The binder covers a patch of helices and loops on SixA, a phosphohistidine phosphatase from Chloroflexota. This surface mixes acidic side chains and arginines with aromatic rings and prolines.

Target sequence: MELYFFRHGHAEDAQGPDFDDYARKLTDKGVERTQDAARALHKLGVKPARIYTSPRLRARQTADILSSTLGITPEARDEVNFGFNPQFIPALIHDLTNDLAVLFVGHEPDLSITVCALVGGGEIEMKKGGIARVDLLARTPLRGMLMWVLTPRVLEVVAG

Starting nanobody: EVQLVESGGGLVQPGGSLRLSCAASGFFIFRNDMSWVRQAPGKGLEWIGRIKPVGSTEYNPSLKSLVTISRDNSKNTLYLQMNSLRAEDTATYYCATKAFDLRTRRTKKYWGQGTTVTVSS

Folding the sequences together gives this model.
Amino acid sequence: MELYFFRHGHAEDAQGPDFDDYARKLTDKGVERTQDAARALHKLGVKPARIYTSPRLRARQTADILSSTLGITPEARDEVNFGFNPQFIPALIHDLTNDLAVLFVGHEPDLSITVCALVGGGEIEMKKGGIARVDLLARTPLRGMLMWVLTPRVLEVVAG
Amino acid sequence: EVQLVESGGGLVQPGGSLRLSCAASGFFIFRNDMSWVRQAPGKGLEWIGRIKPVGSTEYNPSLKSLVTISRDNSKNTLYLQMNSLRAEDTATYYCATKAFDLRTRRTKKYWGQGTTVTVSS
Repeated sequence: MELYFFRHGHAEDAQGPDFDDYARKLTDKGVERTQDAARALHKLGVKPARIYTSPRLRARQTADILSSTLGITPEARDEVNFGFNPQFIPALIHDLTNDLAVLFVGHEPDLSITVCALVGGGEIEMKKGGIARVDLLARTPLRGMLMWVLTPRVLEVVAG
Repeated sequence: EVQLVESGGGLVQPGGSLRLSCAASGFFIFRNDMSWVRQAPGKGLEWIGRIKPVGSTEYNPSLKSLVTISRDNSKNTLYLQMNSLRAEDTATYYCATKAFDLRTRRTKKYWGQGTTVTVSS
């Protein structure tokens, strides 16, 4: 099973003491770069059977842009919100066969920590609009192999 | 379903202390801003403060010397410690948040039913 971990795109800064972080949206730059990422992932043959996203607006917008090209309606899941870690993954994939792929749209530092926990350690840097691919070797316990990490710059070049 | 249940209210003497609890279910409090608000009889809502996902707190400046907000993430419970209570602290105390509702798959505002604190000699 292929697991993809996508960090939401570039988002607006927090505004004032009454700011609702759930409503913090993508910038125009974030939208454009995510559109490039969607085209790049299509060219790379990324075909998720499920797209799960954090319910925060910047993540949902990112997932919606990716889905317009990848063809799978995203599902908002609180498991992918702040505090996401490998313990939440089994419930999200339990009904899927090993030949399928799943895409998670979430936040730092949770995504990089999750990827490194799945592959046995290390450190990676997940940029806004970046993606990591982990191929599962086992589900119990969850264990995988890091296949790649792509920055928004690489995705922009692939998109053409 | 998302629920917030306040407890620990009651009758307390002036100068006394009280700790209120807010038990949350259907979501994790460590993912959300969690707030305390109160309403004295015949008055509007008064914001007390909040605790953010990162653990930092913010308080109403007029109350910050009197209250402390804390949480126990393992129990999914928010706390409000109040000290040196006065008659004007008599109110119904609520916890509140915005959270993702798993059943409706929407972000909503949630309030508890409130717990009443009466400060009287």

Numbering is sequential along each chain and follows no antibody scheme. All structures and binding outcomes here are computed, so they are plausible estimates rather than measurements.

Q: Is F100I, in the binder's CDR3, predicted to undermine what the starting design does against the target?

A: Yes, it undermines it. Isoleucine replaces an aromatic ring with a branched chain, but neither design is placed reliably on SixA, so contacts cannot explain the loss.

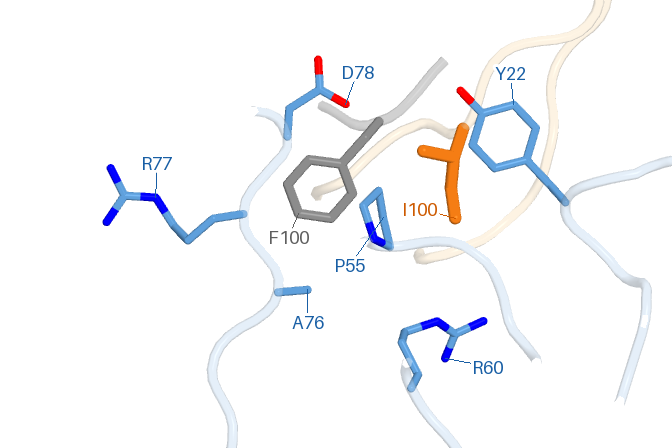
F100I near target Tyr22, Pro55 and Arg60, with the old side chain gray, the new one orange and target residues blue. Only one of the repeated predictions is pictured each time, with dashes for its possible hydrogen bonds; some don't hold up in repeat predictions, and the text doesn't count them.

Q: In the computational model, does F100V tighten or loosen the complex?

A: It loosens the modelled complex. The placement is again uncertain, but two losses with branched aliphatic residues suggest that the size or flatness of phenylalanine matters.

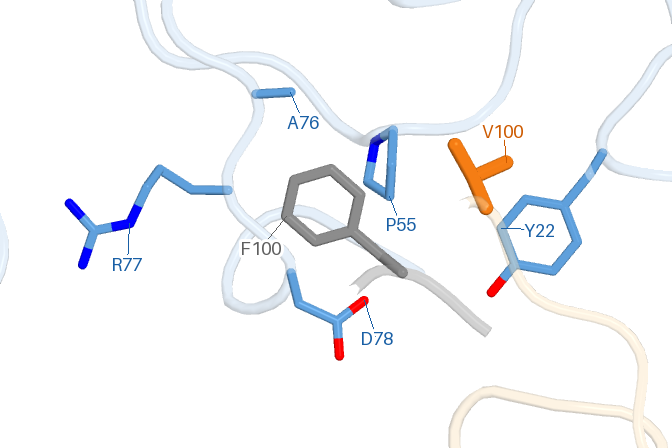
F100V near target Tyr22, Pro55 and Asp78.

Q: Is the predicted effect of T107Y, in CDR3, enhancing, neutral or detrimental?

A: Detrimental. Tyrosine keeps a hydroxyl while adding considerable bulk, though without a dependable pose, crowding is only a guess.

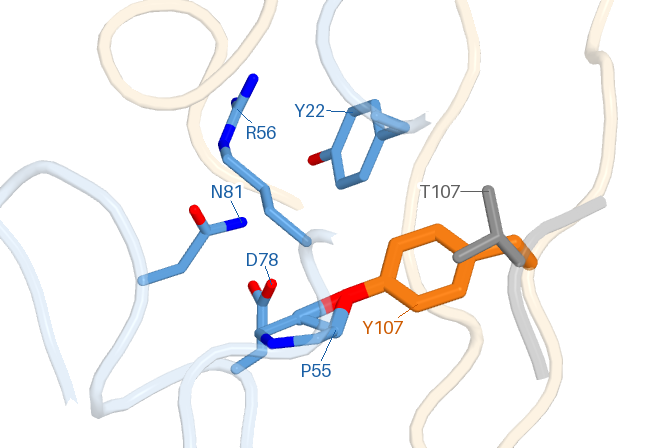
T107Y with target Tyr22, Arg56 and Asp78.

Q: With L102Y in CDR3, would you expect a stronger or weaker binder?

A: Neither; the prediction is comparable to before. This variant does adopt a defined pose, with its tyrosine against target Pro55, Ala76, Arg77 and Asp78, hydrogen bonding to the backbone and side chain of Asp78. These contacts bring no clear overall gain, so the binder keeps Leu102.

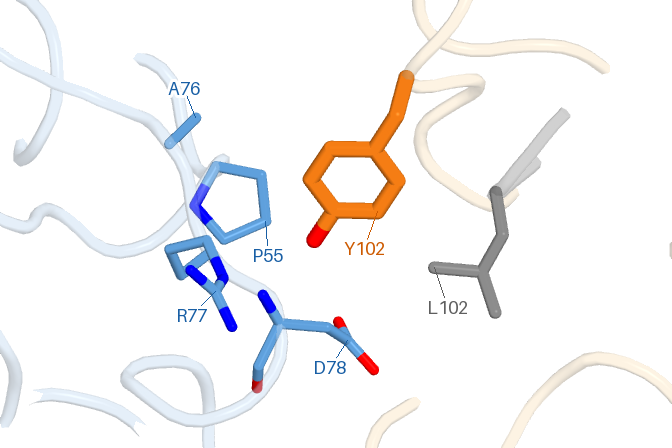
L102Y beside target Pro55 and Ala76 to Asp78, with the old binder overlaid on the new pose.

Q: If F30W, in CDR1, were the only difference from the best design so far, would predicted binding remain the same?

A: No, it would decrease. The larger indole may be harder to accommodate, but there is no trustworthy interface to check this against.

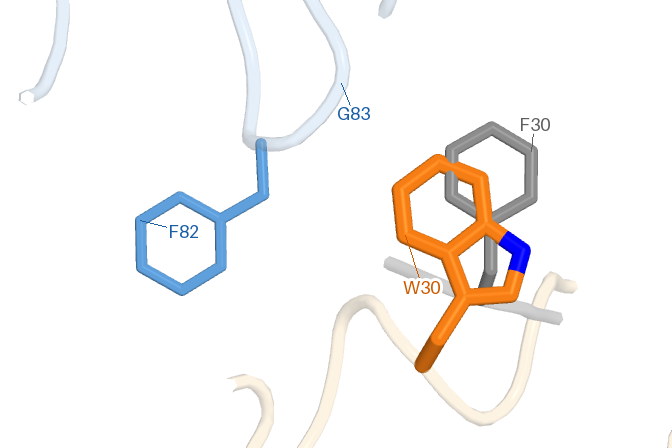
F30W near target Phe82 and Gly83.

Q: Does N32M, in CDR1, undermine the modelled binding?

A: Yes, it does. A short polar amide gives way to a longer, nonpolar chain. Lost hydrogen bonding is a possible cause, although neither design settles into a clear position.

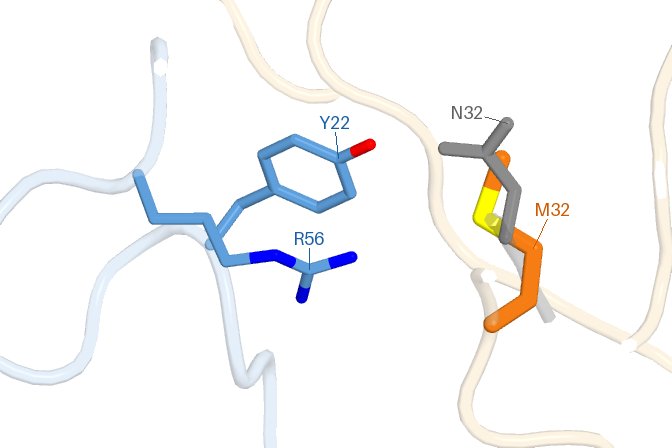
N32M near target Tyr22 and Arg56.

Q: Does R105W, in CDR3, tighten or loosen the computed complex?

A: It loosens it. A flexible, positive side chain becomes a rigid, neutral aromatic one. The docking remains unresolved, and so does the reason.

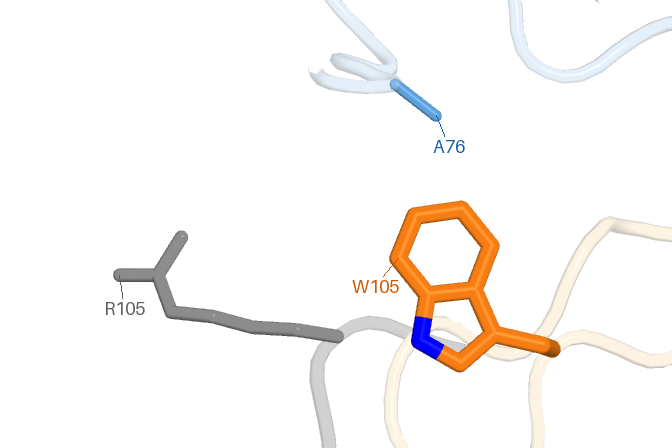
R105W near target Ala76, with the old binder overlaid on the new pose.

Q: How would you classify the effect of N32D on predicted affinity: enhancing, neutral or detrimental?

A: Detrimental. Aspartate is nearly the same shape as asparagine, but its side chain is negative and cannot donate a hydrogen bond. Either difference could matter near an acidic surface, though no reliable contacts confirm this.

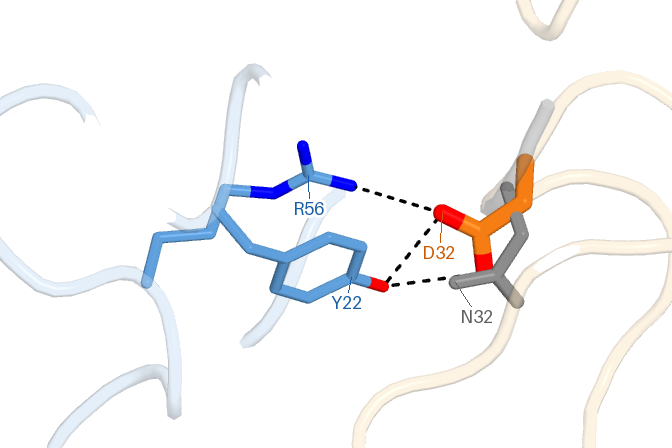
N32D near target Tyr22 and Arg56.

Q: Would R31Y, in CDR1, be expected to give a stronger or weaker binder?

A: Weaker, in the prediction. The substitution removes a positive charge that might pair with a target carboxylate, but both poses are too uncertain to tell. The starting design remains the best design so far.

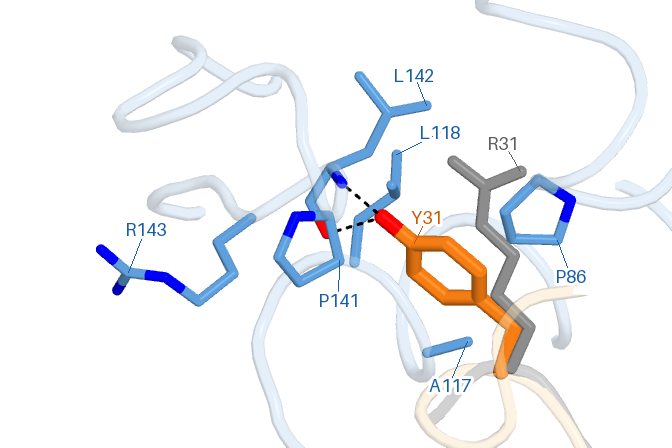
R31Y with target Pro86, Leu118 and Leu142, the old binder overlaid on the new pose.

Q: If K98H, in CDR3, were the only change, would computed binding remain the same?

A: No, it would increase, and His98 is carried forward. The binder now takes a defined position, with the histidine resting against target Asp20. A compact ring may fit here better than a long, flexible lysine, even though lysine would seem the natural partner for an aspartate.

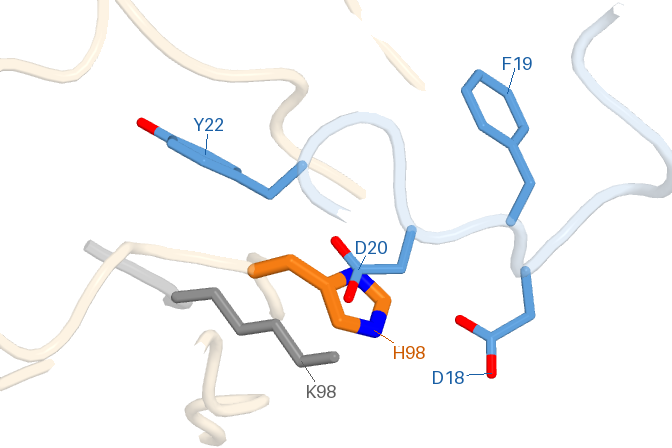
K98H near target Asp18, Phe19, Asp20 and Tyr22.

Q: Is N32L predicted to undermine what the best design so far, now carrying His98, does well?

A: Yes, severely. The binder's Asn32 lies against target Tyr22 and hydrogen bonds to it, whereas the leucine variant has no dependable placement. Leucine is similar in size but nonpolar, which suggests that filling the space is not enough.

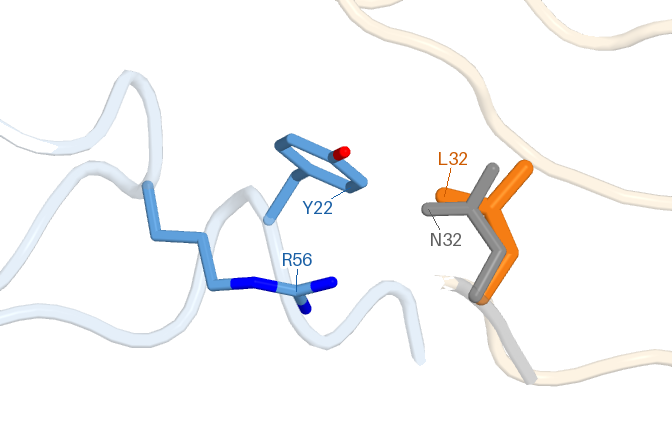
N32L near target Tyr22 and Arg56.

Q: In the model, does L102F tighten or loosen the complex?

A: It tightens the modelled complex, and Phe102 is kept alongside His98. The binder's Leu102 makes no consistent contact, while phenylalanine lies against target Pro55, Ala76, Arg77 and Asp78. The broad ring presumably gains enough to outweigh a contact lost between binder Arg50 and target Phe19. Tyrosine reaches the same patch, but in a design with Lys98, so the different outcomes cannot be pinned on its hydroxyl.

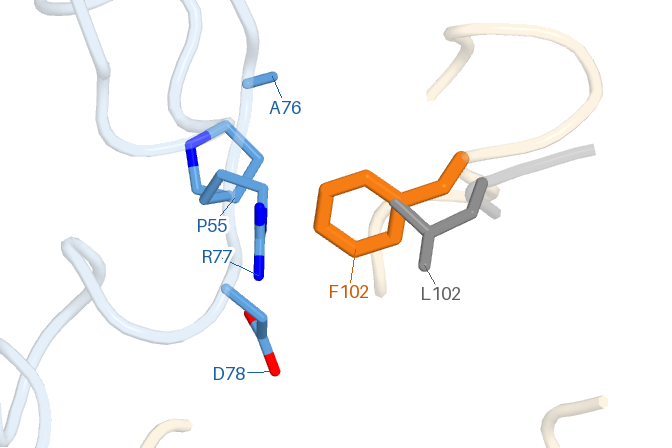
L102F beside target Pro55, Ala76, Arg77 and Asp78.

Q: Is R31F enhancing, neutral or detrimental for predicted affinity?

A: Strongly detrimental. The binder's Arg31 forms a salt bridge with target Asp78 and hydrogen bonds to the backbones of Asp78 and Phe82, while its own backbone bonds to target Arg56. With phenylalanine, the model can no longer place the binder reliably. Both aromatic replacements lose ground, probably because neither supplies arginine's charge and array of donors.

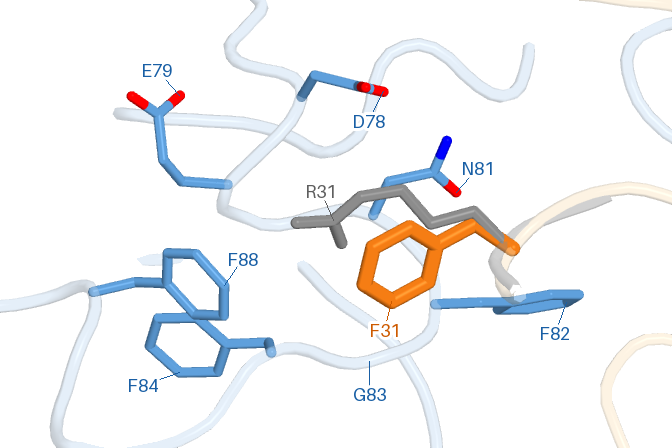
R31F near target Asp78, Asn81 and Phe82, with the variant overlaid on the earlier design's pose.

Q: If N32Y were made, would you predict a stronger or weaker binder?

A: Much weaker, according to the model. The defined pose, with binder Asn32 bonded to target Tyr22, is lost. Methionine, aspartate, leucine and tyrosine all fare worse here, which points to a need for a small, neutral amide.

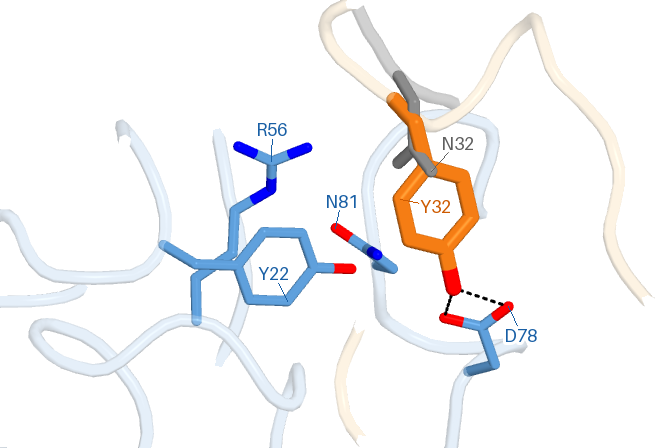
N32Y near target Tyr22, Arg56, Asp78 and Asn81.

Q: If A99R, in CDR3, were the only difference from the best design so far, would predicted binding remain the same?

A: No, it would increase, and Arg99 is kept. The binder's Ala99 only grazes target Tyr22, whereas arginine hydrogen bonds to it and forms a salt bridge with target Asp78. Its reach and charge probably explain the gain. Elsewhere, binder Trp47 and Arg50 gain hydrogen bonds to the backbones of target Pro17 and Gly16, respectively. Binder Arg105 also comes close to target Arg60, a potentially repulsive pairing.

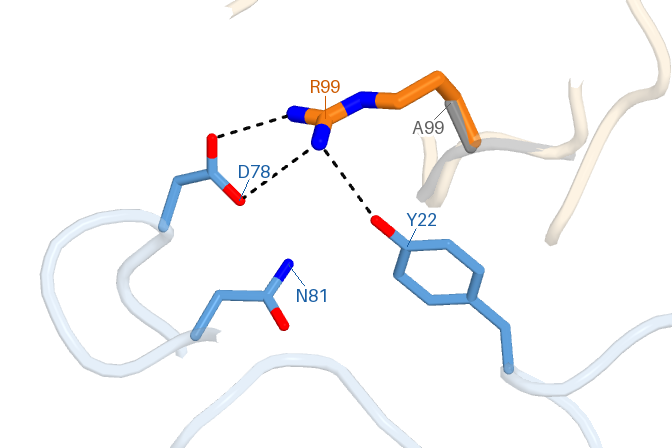
A99R near target Tyr22, Asp78 and Asn81.

The best design overall combines K98H, L102F and A99R. It has a confidently modelled interface and is predicted to bind far better than the start.

Final sequence: EVQLVESGGGLVQPGGSLRLSCAASGFFIFRNDMSWVRQAPGKGLEWIGRIKPVGSTEYNPSLKSLVTISRDNSKNTLYLQMNSLRAEDTATYYCATHRFDFRTRRTKKYWGQGTTVTVSS

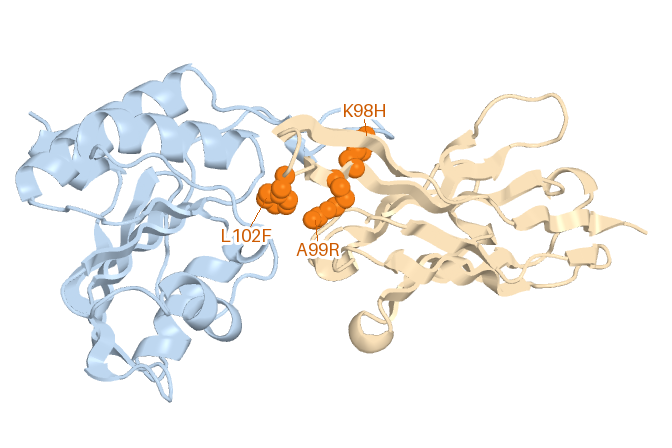
The whole final complex, with the target pale blue, the binder pale orange and the side chains changed by K98H, A99R and L102F as orange spheres.

The predictions favor a binder that engages target Asp78 and Tyr22 with well-placed polar groups: arginines at binder positions 31 and 99 for Asp78, and Asn32 together with Arg99 for Tyr22. They also favor rings in CDR3, with histidine at 98 against target Asp20, phenylalanine at 100 against target Tyr22, Pro55 and Arg60, and phenylalanine at 102 across target Pro55 and Ala76 to Asp78.

Around this core, binder Phe30 meets target Gly83, binder Pro53 meets target Phe82, and binder Thr107 sits against target Asp20 and Tyr22. The binder's Trp47, Arg50 and Lys109 hold the target loop from Gly16 to Asp18.

Above all, the predictions argue against replacing binder Arg31 with an aromatic residue or giving up the amide of Asn32. On the weaker evidence of designs with uncertain poses, they also disfavor branched aliphatic residues at 100, tryptophan at 30 or 105, and tyrosine at 107.